# Substitutions in a minibinder against a Clostridium paraputrificum protein

The target was the peptidase MA-like domain-containing protein from Clostridium paraputrificum.

Target sequence: MTTLSDQEKKVRRYNNEKQYIISKLSSYEIVEKKGNKVYHYDDNKENIKTMELVEEILSENSHKIEKIFNCSTPSEINIVIRYDISSDSVAEVNGANILVIKPFNESSYDKEYCTNVILHEYAHVITMEKLAQFGGLGFGDMPAWFAEGLGTWVAVNVGTEQIDEEGLYKVDLASEVYGTTKLQISNYYGSCYKVVDEIIKEVGLEGIEKCIEIWAKENSEDALKVVTGKTLEDYYYIFD

Starting binder sequence: MSLYVVETTKDIRPFTRYKLLDLIQDYLESEGYSAENIFITKLAQDGDKYYIYFYLGNEDNLEEIEKFVNSLNTPSLV

The predicted pose of the binder on its target:
Amino acid sequence: MTTLSDQEKKVRRYNNEKQYIISKLSSYEIVEKKGNKVYHYDDNKENIKTMELVEEILSENSHKIEKIFNCSTPSEINIVIRYDISSDSVAEVNGANILVIKPFNESSYDKEYCTNVILHEYAHVITMEKLAQFGGLGFGDMPAWFAEGLGTWVAVNVGTEQIDEEGLYKVDLASEVYGTTKLQISNYYGSCYKVVDEIIKEVGLEGIEKCIEIWAKENSEDALKVVTGKTLEDYYYIFD
Amino acid sequence: MSLYVVETTKDIRPFTRYKLLDLIQDYLESEGYSAENIFITKLAQDGDKYYIYFYLGNEDNLEEIEKFVNSLNTPSLV
């Protein structure tokens, strides 16, 4: 067997993501289309209420996020509502623009919290669509800290999310290995937000778009260095 | 696919989920196993232990994946 090129490995990895994504679209009792959104869920009260809330949030806010990134919604978004998400996250976006959401518990329902979660995830949908327009294949084409920072930035600037910027402590943002406590998780997302916020202040949303373009086309090049003249570690003054 | 967790003392912090998956797929193919139906969802640390969360369609590969991960040439925290 010949050794796979970097591009061939990338395609193999992306095909595995597609197979995983397809497993998330396995048969559901309800498949319901609302515009470009296709909801997949089993027929129960919590799932129906979750679907209605997500649709309300997206209908009210999606255009704001599309304007921020100068990117129209993809032709189809699959939204899956299920309890057995593989992560501790309440929601996630994976390749092929599939949004997976745990049902929002009615007894702990907080529309403001849910809004911030869904806006964060919709930012992933739009920035991945932007990446795809530049020829990118998926989340592996850009750093996790950048993607999560943009999601949190949208939750702050379009939603109502609050970040305790003075409470941030140093962590290796280049690592995808998560700490497991609420404090560690909050610090990671807040730190990614703060770095992205500093980048936007320096180079604007046009600079963010350029980073996405570079990572989509040249995966191995440090888009941050090209666009800002800085490395990720040069932003660690946010922890001072 | 079913969810599996592999625990290791090998330092996986240098890897993204995607780069680690590349290495696992390369290993599986080199040993004559199918590299299909694997997707890493999360990498985590608790103390000096690391955890790789992944979906796996071919559960016969689980032992080989564990073997490979625990043979990684990265510094151990233990």
């Amino acid at each position: 067997m010949t050794t796979l090129s970097d591009q061939e490995k990338k395609v193999r990895r992306y095909n595995n993501e597609k197979q995983y994504i397809i497993s998330k679209l396995s048969s559901y009792e309800i498949v319901e289309k609302k515009g470009n959104k296709v909801y997949h869920y089993d027929d129960n009260k919590e799932n129906i209420k979750t679907m209605e809330l997500v649709e309300e949030i997206l209908s009210e806010n999606s255009h704001k996020i599309e304007k921020i990134f100068n990117c129209s919604t993809p032709s189809e978004i699959n939204i899956v509502i299920r309890y057995d998400i593989s992560s501790d996250s309440v929601a996630e976006v994976n390749g092929a623009n599939i949004l997976v959401i745990k049902p929002f518990n009615e007894s702990s329902y907080d529309k403001e919290y849910c809004t911030n979660v869904i806006l964060h995830e919709y930012a992933h949908v739009i920035t991945m669509e932007k990446l795809a327009q530049f020829g990118g294949l998926g989340f592996g084409d850009m750093p996790a800290w950048f993607a999560e920072g943009l999601g949190t930035w949208v939750a702050v600037n379009v939603g109502t999310e609050q970040i305790d910027e003075e409470g941030l402590y140093k962590v290796d943002l280049a690592s995808e290995v998560y700490g497991t406590t609420k404090l560690q998780i909050s610090n990671y997302y807040g730190s990614c937000y703060k770095v992205v916020d500093e980048i936007i202040k320096e180079v604007g949303l046009e600079g963010i778009e350029k980073c996405i373009e570079i990572w989509a086309k040249e995966n191995s090049e440090d888009a941050l260095k090209v666009v800002t003249g800085k490395t990720l570690e040069d932003y660690y003054y946010i922890f001072d | 696919m079913s969810l599996y967790v592999v625990e290791t003392t090998k330092d996986i912090r240098p890897f993204t989920r995607y780069k680690l998956l590349d290495l696992i797929q390369d290993y599986l193919e080199s040993e004559g196993y199918s590299a299909e139906n694997i997707f890493i969802t999360k990498l985590a640390q608790d103390g000096d232990k690391y955890y790789i969360y992944f979906y796996l369609g071919n559960e016969d590969n689980l032992e080989e994946i564990e073997k490979f991960v625990n043979s990684l040439n990265t510094p151990s925290l233990v």

The structures and the effect of every substitution were predicted by computation rather than measured.

## Trial 1: A44V

Binder A44, in strand 2, only grazed target V177, Y178 and T180. With A44V, predicted binding was about the same, and the starting design remained the running best. Valine was probably too short to engage these residues further.

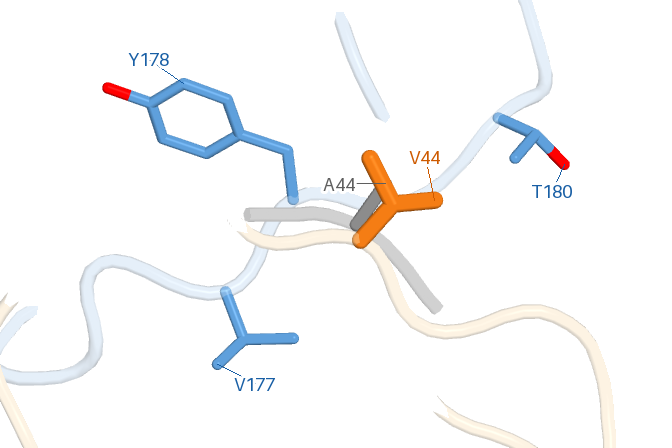
A44V beside target V177, Y178 and T180, with the old side chain gray, the new one orange and target residues blue. Dashes in these pictures mark polar contacts in a single prediction; the discussion ignores those that don't recur across predictions.

## Trial 2: R17K

In helix 1, binder R17 made a salt bridge and a backbone hydrogen bond with target E176. R17K left predicted binding essentially unchanged and was not kept. Lysine retained only the hydrogen bond, suggesting that the salt bridge added little.

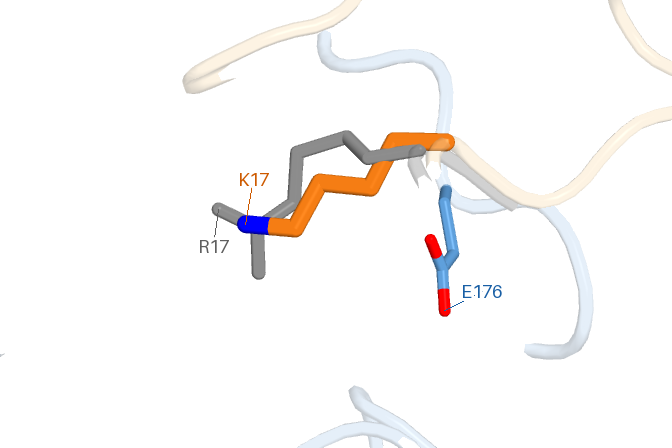
R17K with target E176.

## Trial 3: D22E, E36R and L43I

Binder D22 (helix 1) contacted target K9 and R12 and formed a salt bridge with target R13, while binder E36 (loop) skimmed target N16 and Q19. Binder L43 (strand 2) lay against target V177 and paired backbones with Y178. The variant carrying D22E, E36R and L43I was predicted to bind far more weakly and was dropped. It could not be placed reliably on the target, so contacts could not explain the loss.

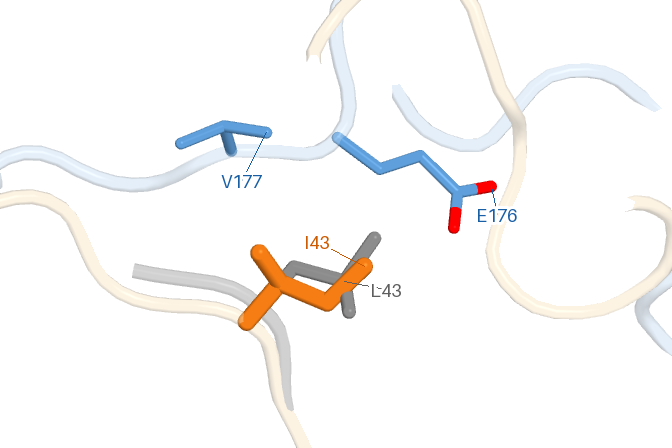
L43I laid onto the earlier design's pose, with target E176 and V177.

## Trial 4: R13E, R17K and E29D

The binder's loop residue R13 rested on target V177, and its helix 1 residues R17 and E29 formed salt bridges with target E176 and R12, respectively. Together, R13E, R17K and E29D weakened predicted binding and were discarded. Both bridges disappeared, as did contacts from binder Q25 and D26 to target R12. Binder E13 hydrogen-bonded to target S175 but sat near D172. Charge repulsion and a looser hold on target R12 may both have contributed.

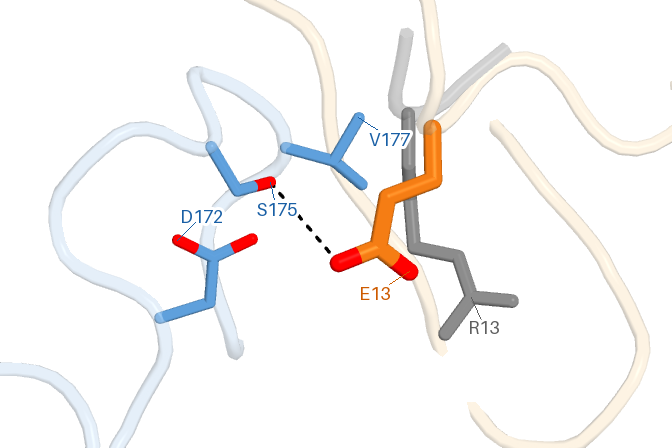
R13E among target D172, S175 and V177.

## Trial 5: I38M

Binder I38, in strand 2, made a backbone hydrogen bond to target N16. The I38M variant was predicted to bind about as tightly as the running best and was set aside. Methionine preserved the bond, which needed no particular binder side chain.

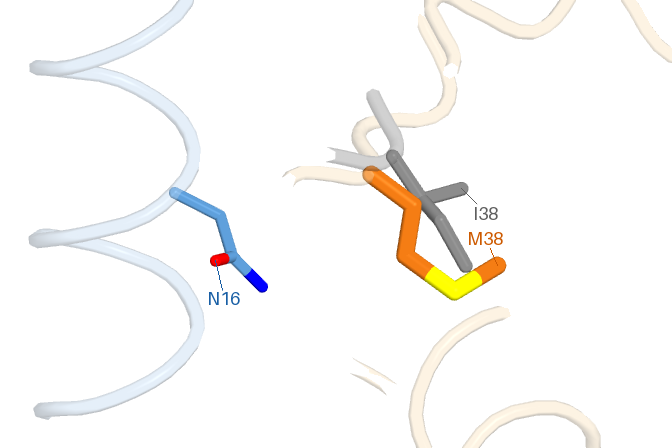
I38M with target N16.

## Trial 6: I38L

I38L replaced the same isoleucine, whose backbone bonded to target N16, with its isomer. Predicted binding hardly moved, so isoleucine stayed. The bond persisted, and the position appeared to accept similarly sized hydrophobic residues.

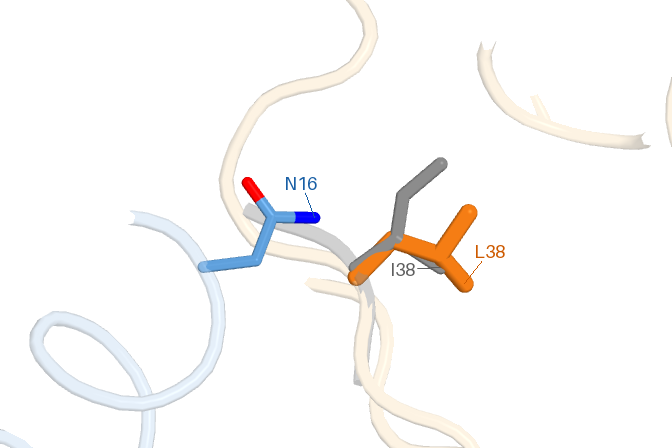
I38L with target N16.

## Trial 7: A44R

A44R put a long, positive side chain in place of the strand 2 alanine that grazed target V177, Y178 and T180. This design was predicted to bind more tightly and became the running best. Arginine formed a salt bridge with target D88, hydrogen-bonded to the backbone of Y178 and G179, and lay along Y178, T180 and I185. Its reach and charge probably opened up partners unavailable to alanine or valine.

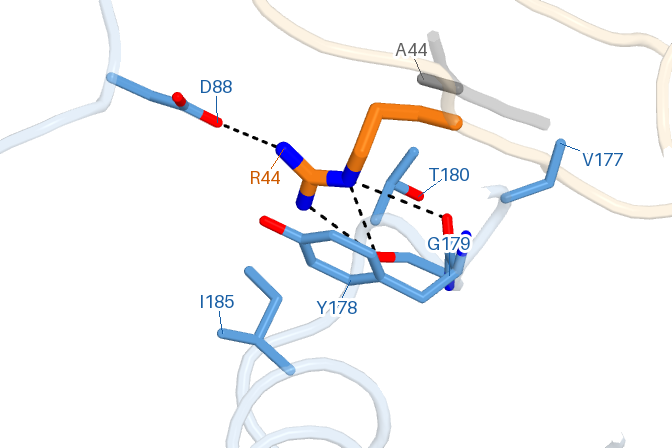
A44R with target D88, V177, Y178, G179, T180 and I185.

## Trial 8: L43I

Binder L43, which touched target V177 and paired backbones with Y178, was now changed alone. With L43I, the design was predicted to bind far more weakly, and leucine was retained. Isoleucine still met target V177, but the backbone bond was gone and binder I12 lost contact with V177. Branching close to the backbone may have disturbed the strand's fit against this target loop.

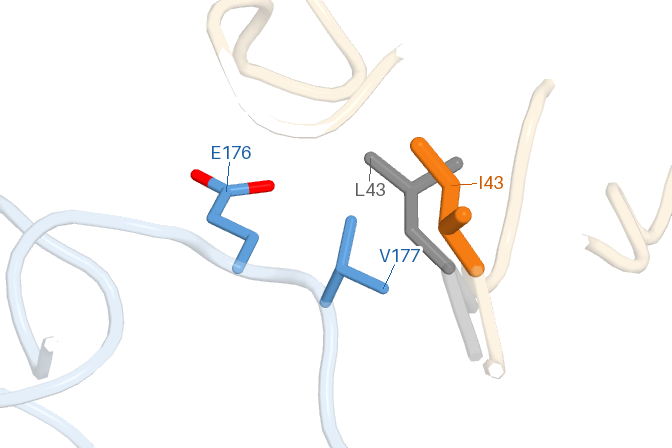
L43I beside target E176 and V177.

## Trial 9: I38V

I38V shortened the strand 2 residue that bonded to target N16. Predicted binding weakened, and the substitution was dropped. That bond survived, but the one between binder L43 and target Y178 did not. Since methionine and leucine had been tolerated, valine may have been too small to support the binder's local packing.

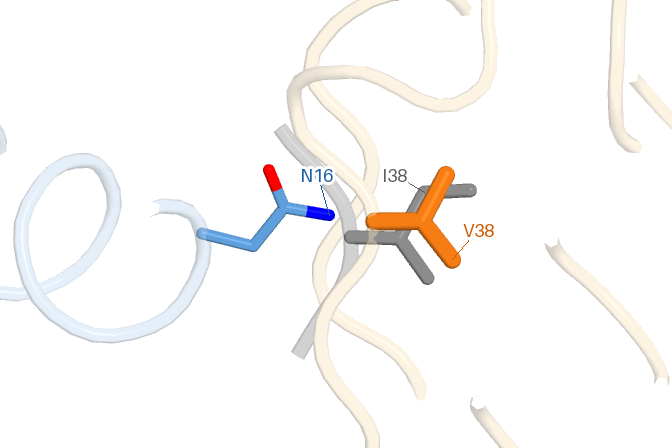
I38V with target N16.

## Trial 10: Q25L

Binder Q25, in helix 1, leaned against target R12 and hydrogen-bonded to it. Q25L gave tighter predicted binding and joined A44R in the running best. Leucine kept the contact without the hydrogen bond, plausibly suiting the arginine's hydrocarbon stem. Backbone hydrogen bonds appeared at target R12, N16 and Q19, while those from binder L43 to target Y178 and binder Q45 to target T180 vanished. Losing the L43 bond was thus not always costly.

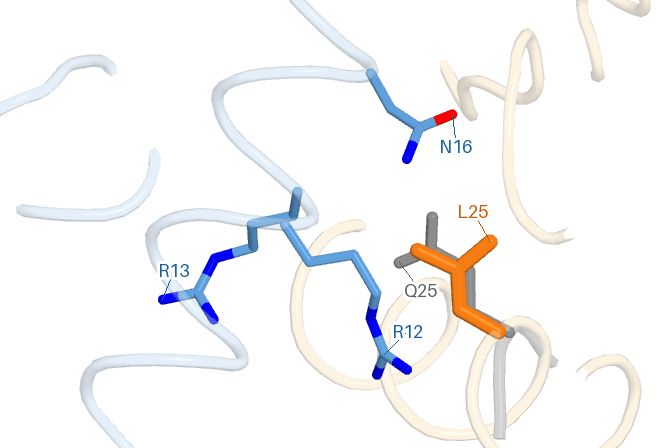
Q25L near target R12, R13 and N16.

## Trial 11: F39N

The ring of binder F39, in strand 2, sat against target E17 and Y20. The F39N variant was predicted to bind far more weakly and was discarded. Asparagine touched target N16 and hydrogen-bonded to the backbone of N16 and E17, but these polar contacts apparently could not replace broad aromatic packing.

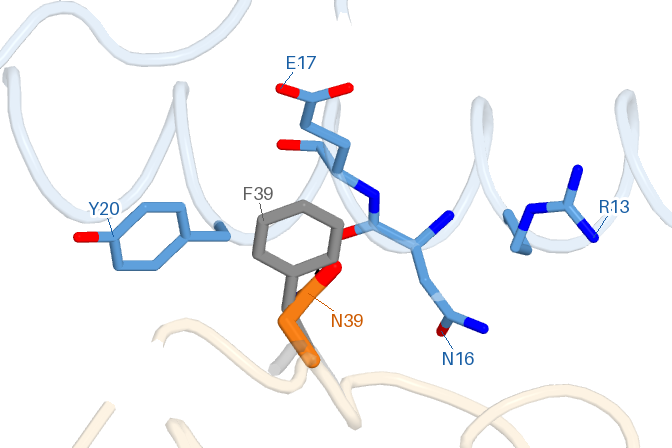
F39N with target R13, N16, E17 and Y20.

## Trial 12: L25D

L25D placed a negative charge where the binder's helix 1 leucine met target R12. Binding was predicted to be weaker, so leucine stayed. Aspartate formed a salt bridge with target R13 but left R12. Covering R12, as glutamine and leucine both had, seemed to matter more than another charge pair.

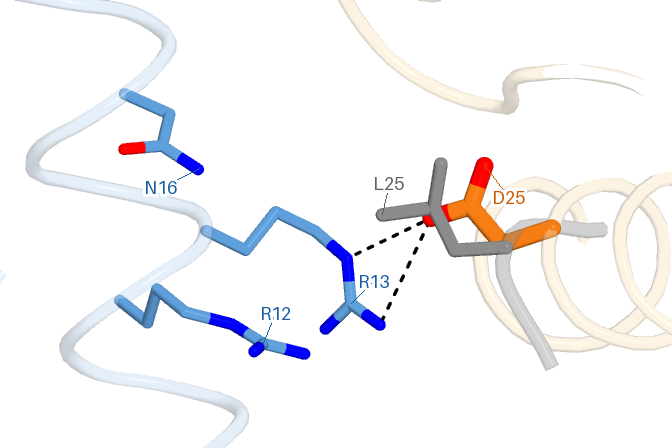
L25D near target R12, R13 and N16.

## Trial 13: F15L, Y18S and I40M

Binder Y18 (helix 1) touched target R13, F139 and G140, whereas binder F15 (loop) and I40 (strand 2) had no lasting target contact. Combining F15L, Y18S and I40M produced a design predicted to bind more tightly, and all three entered the running best. Serine touched only target R13, and the other two positions still lacked consistent partners. Binder D22, F39 and L43 gained contacts with target K9, N94 and E176, respectively. The binder may have settled differently, but no single substitution could be credited.

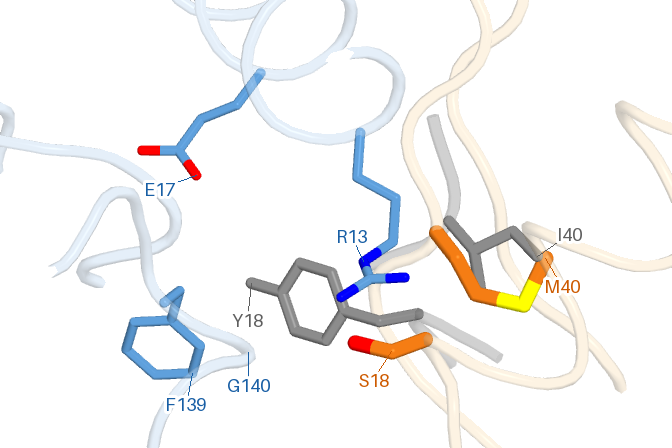
Y18S and I40M with target R13, E17, F139 and G140.

## Trial 14: K42L

In strand 2, binder K42 formed a salt bridge with target D88 and a hydrogen bond with S89. K42L made no appreciable difference to predicted binding and was not adopted. Leucine rested against target S86 instead, perhaps at little cost because binder R44 also paired with target D88.

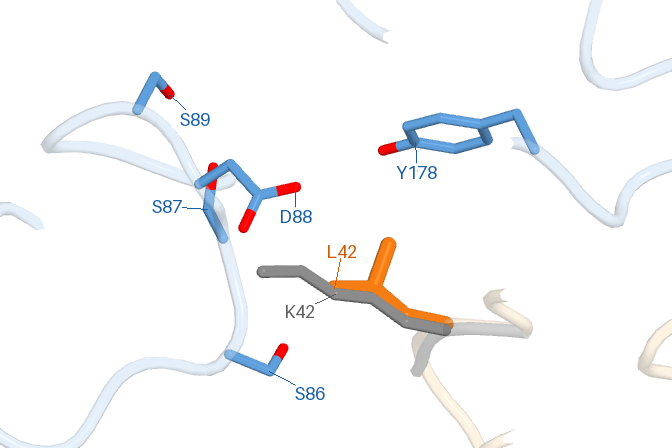
K42L with target S86, S87, D88, S89 and Y178.

## Trial 15: N37L

Binder N37, in a loop, made backbone hydrogen bonds to target N16 and Q19. Predicted binding held level with N37L, leaving the running best unchanged. Leucine kept both bonds and leaned on target Q19 while binder M1 lost that contact, possibly an even trade.

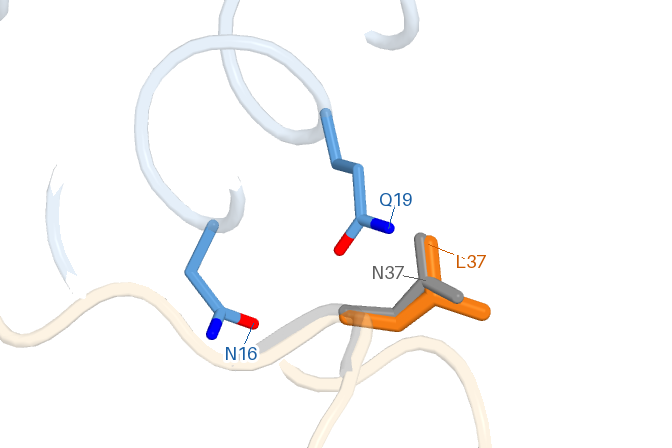
N37L beside target N16 and Q19.

## The final design

The best design, from trial 13, carried F15L, Y18S, Q25L, I40M and A44R, and was predicted to bind far more tightly than the starting binder.

Final sequence: MSLYVVETTKDIRPLTRSKLLDLILDYLESEGYSAENIFMTKLRQDGDKYYIYFYLGNEDNLEEIEKFVNSLNTPSLV

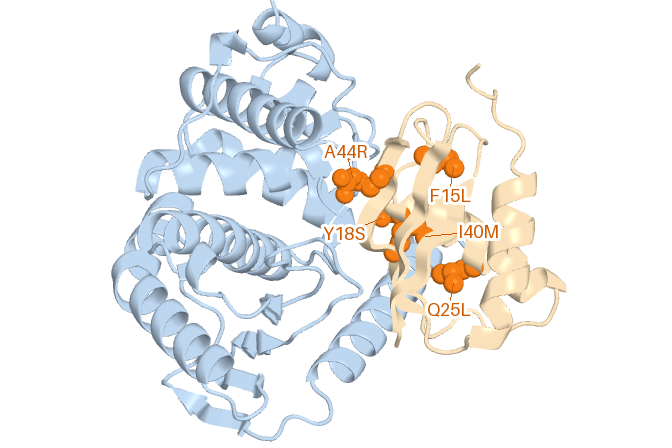
The final complex, with the target pale blue, the binder pale orange and side chains that differ from the start as orange spheres.

## What the target wanted from a binder

Along binder strand 2, the predictions favored an aromatic ring at 39 against target E17 and Y20, leucine at 43 against target V177, and arginine at 44 reaching target D88 and the Y178–T180 loop. In helix 1, they favored leucine at 25 against target R12, with the binder's acidic D22, D26 and E29 facing target K9, R12 and R13, although those acids were never tested singly. Binder L15, S18 and M40 were supported only as a set.

Binder position 38 accepted isoleucine, leucine or methionine, and positions 17, 37 and 42 tolerated the single substitutions tried. The predictions argued against isoleucine at 43, valine at 38, and trading nonpolar packing for aspartate at 25 or asparagine at 39, even when a new salt bridge or hydrogen bond resulted.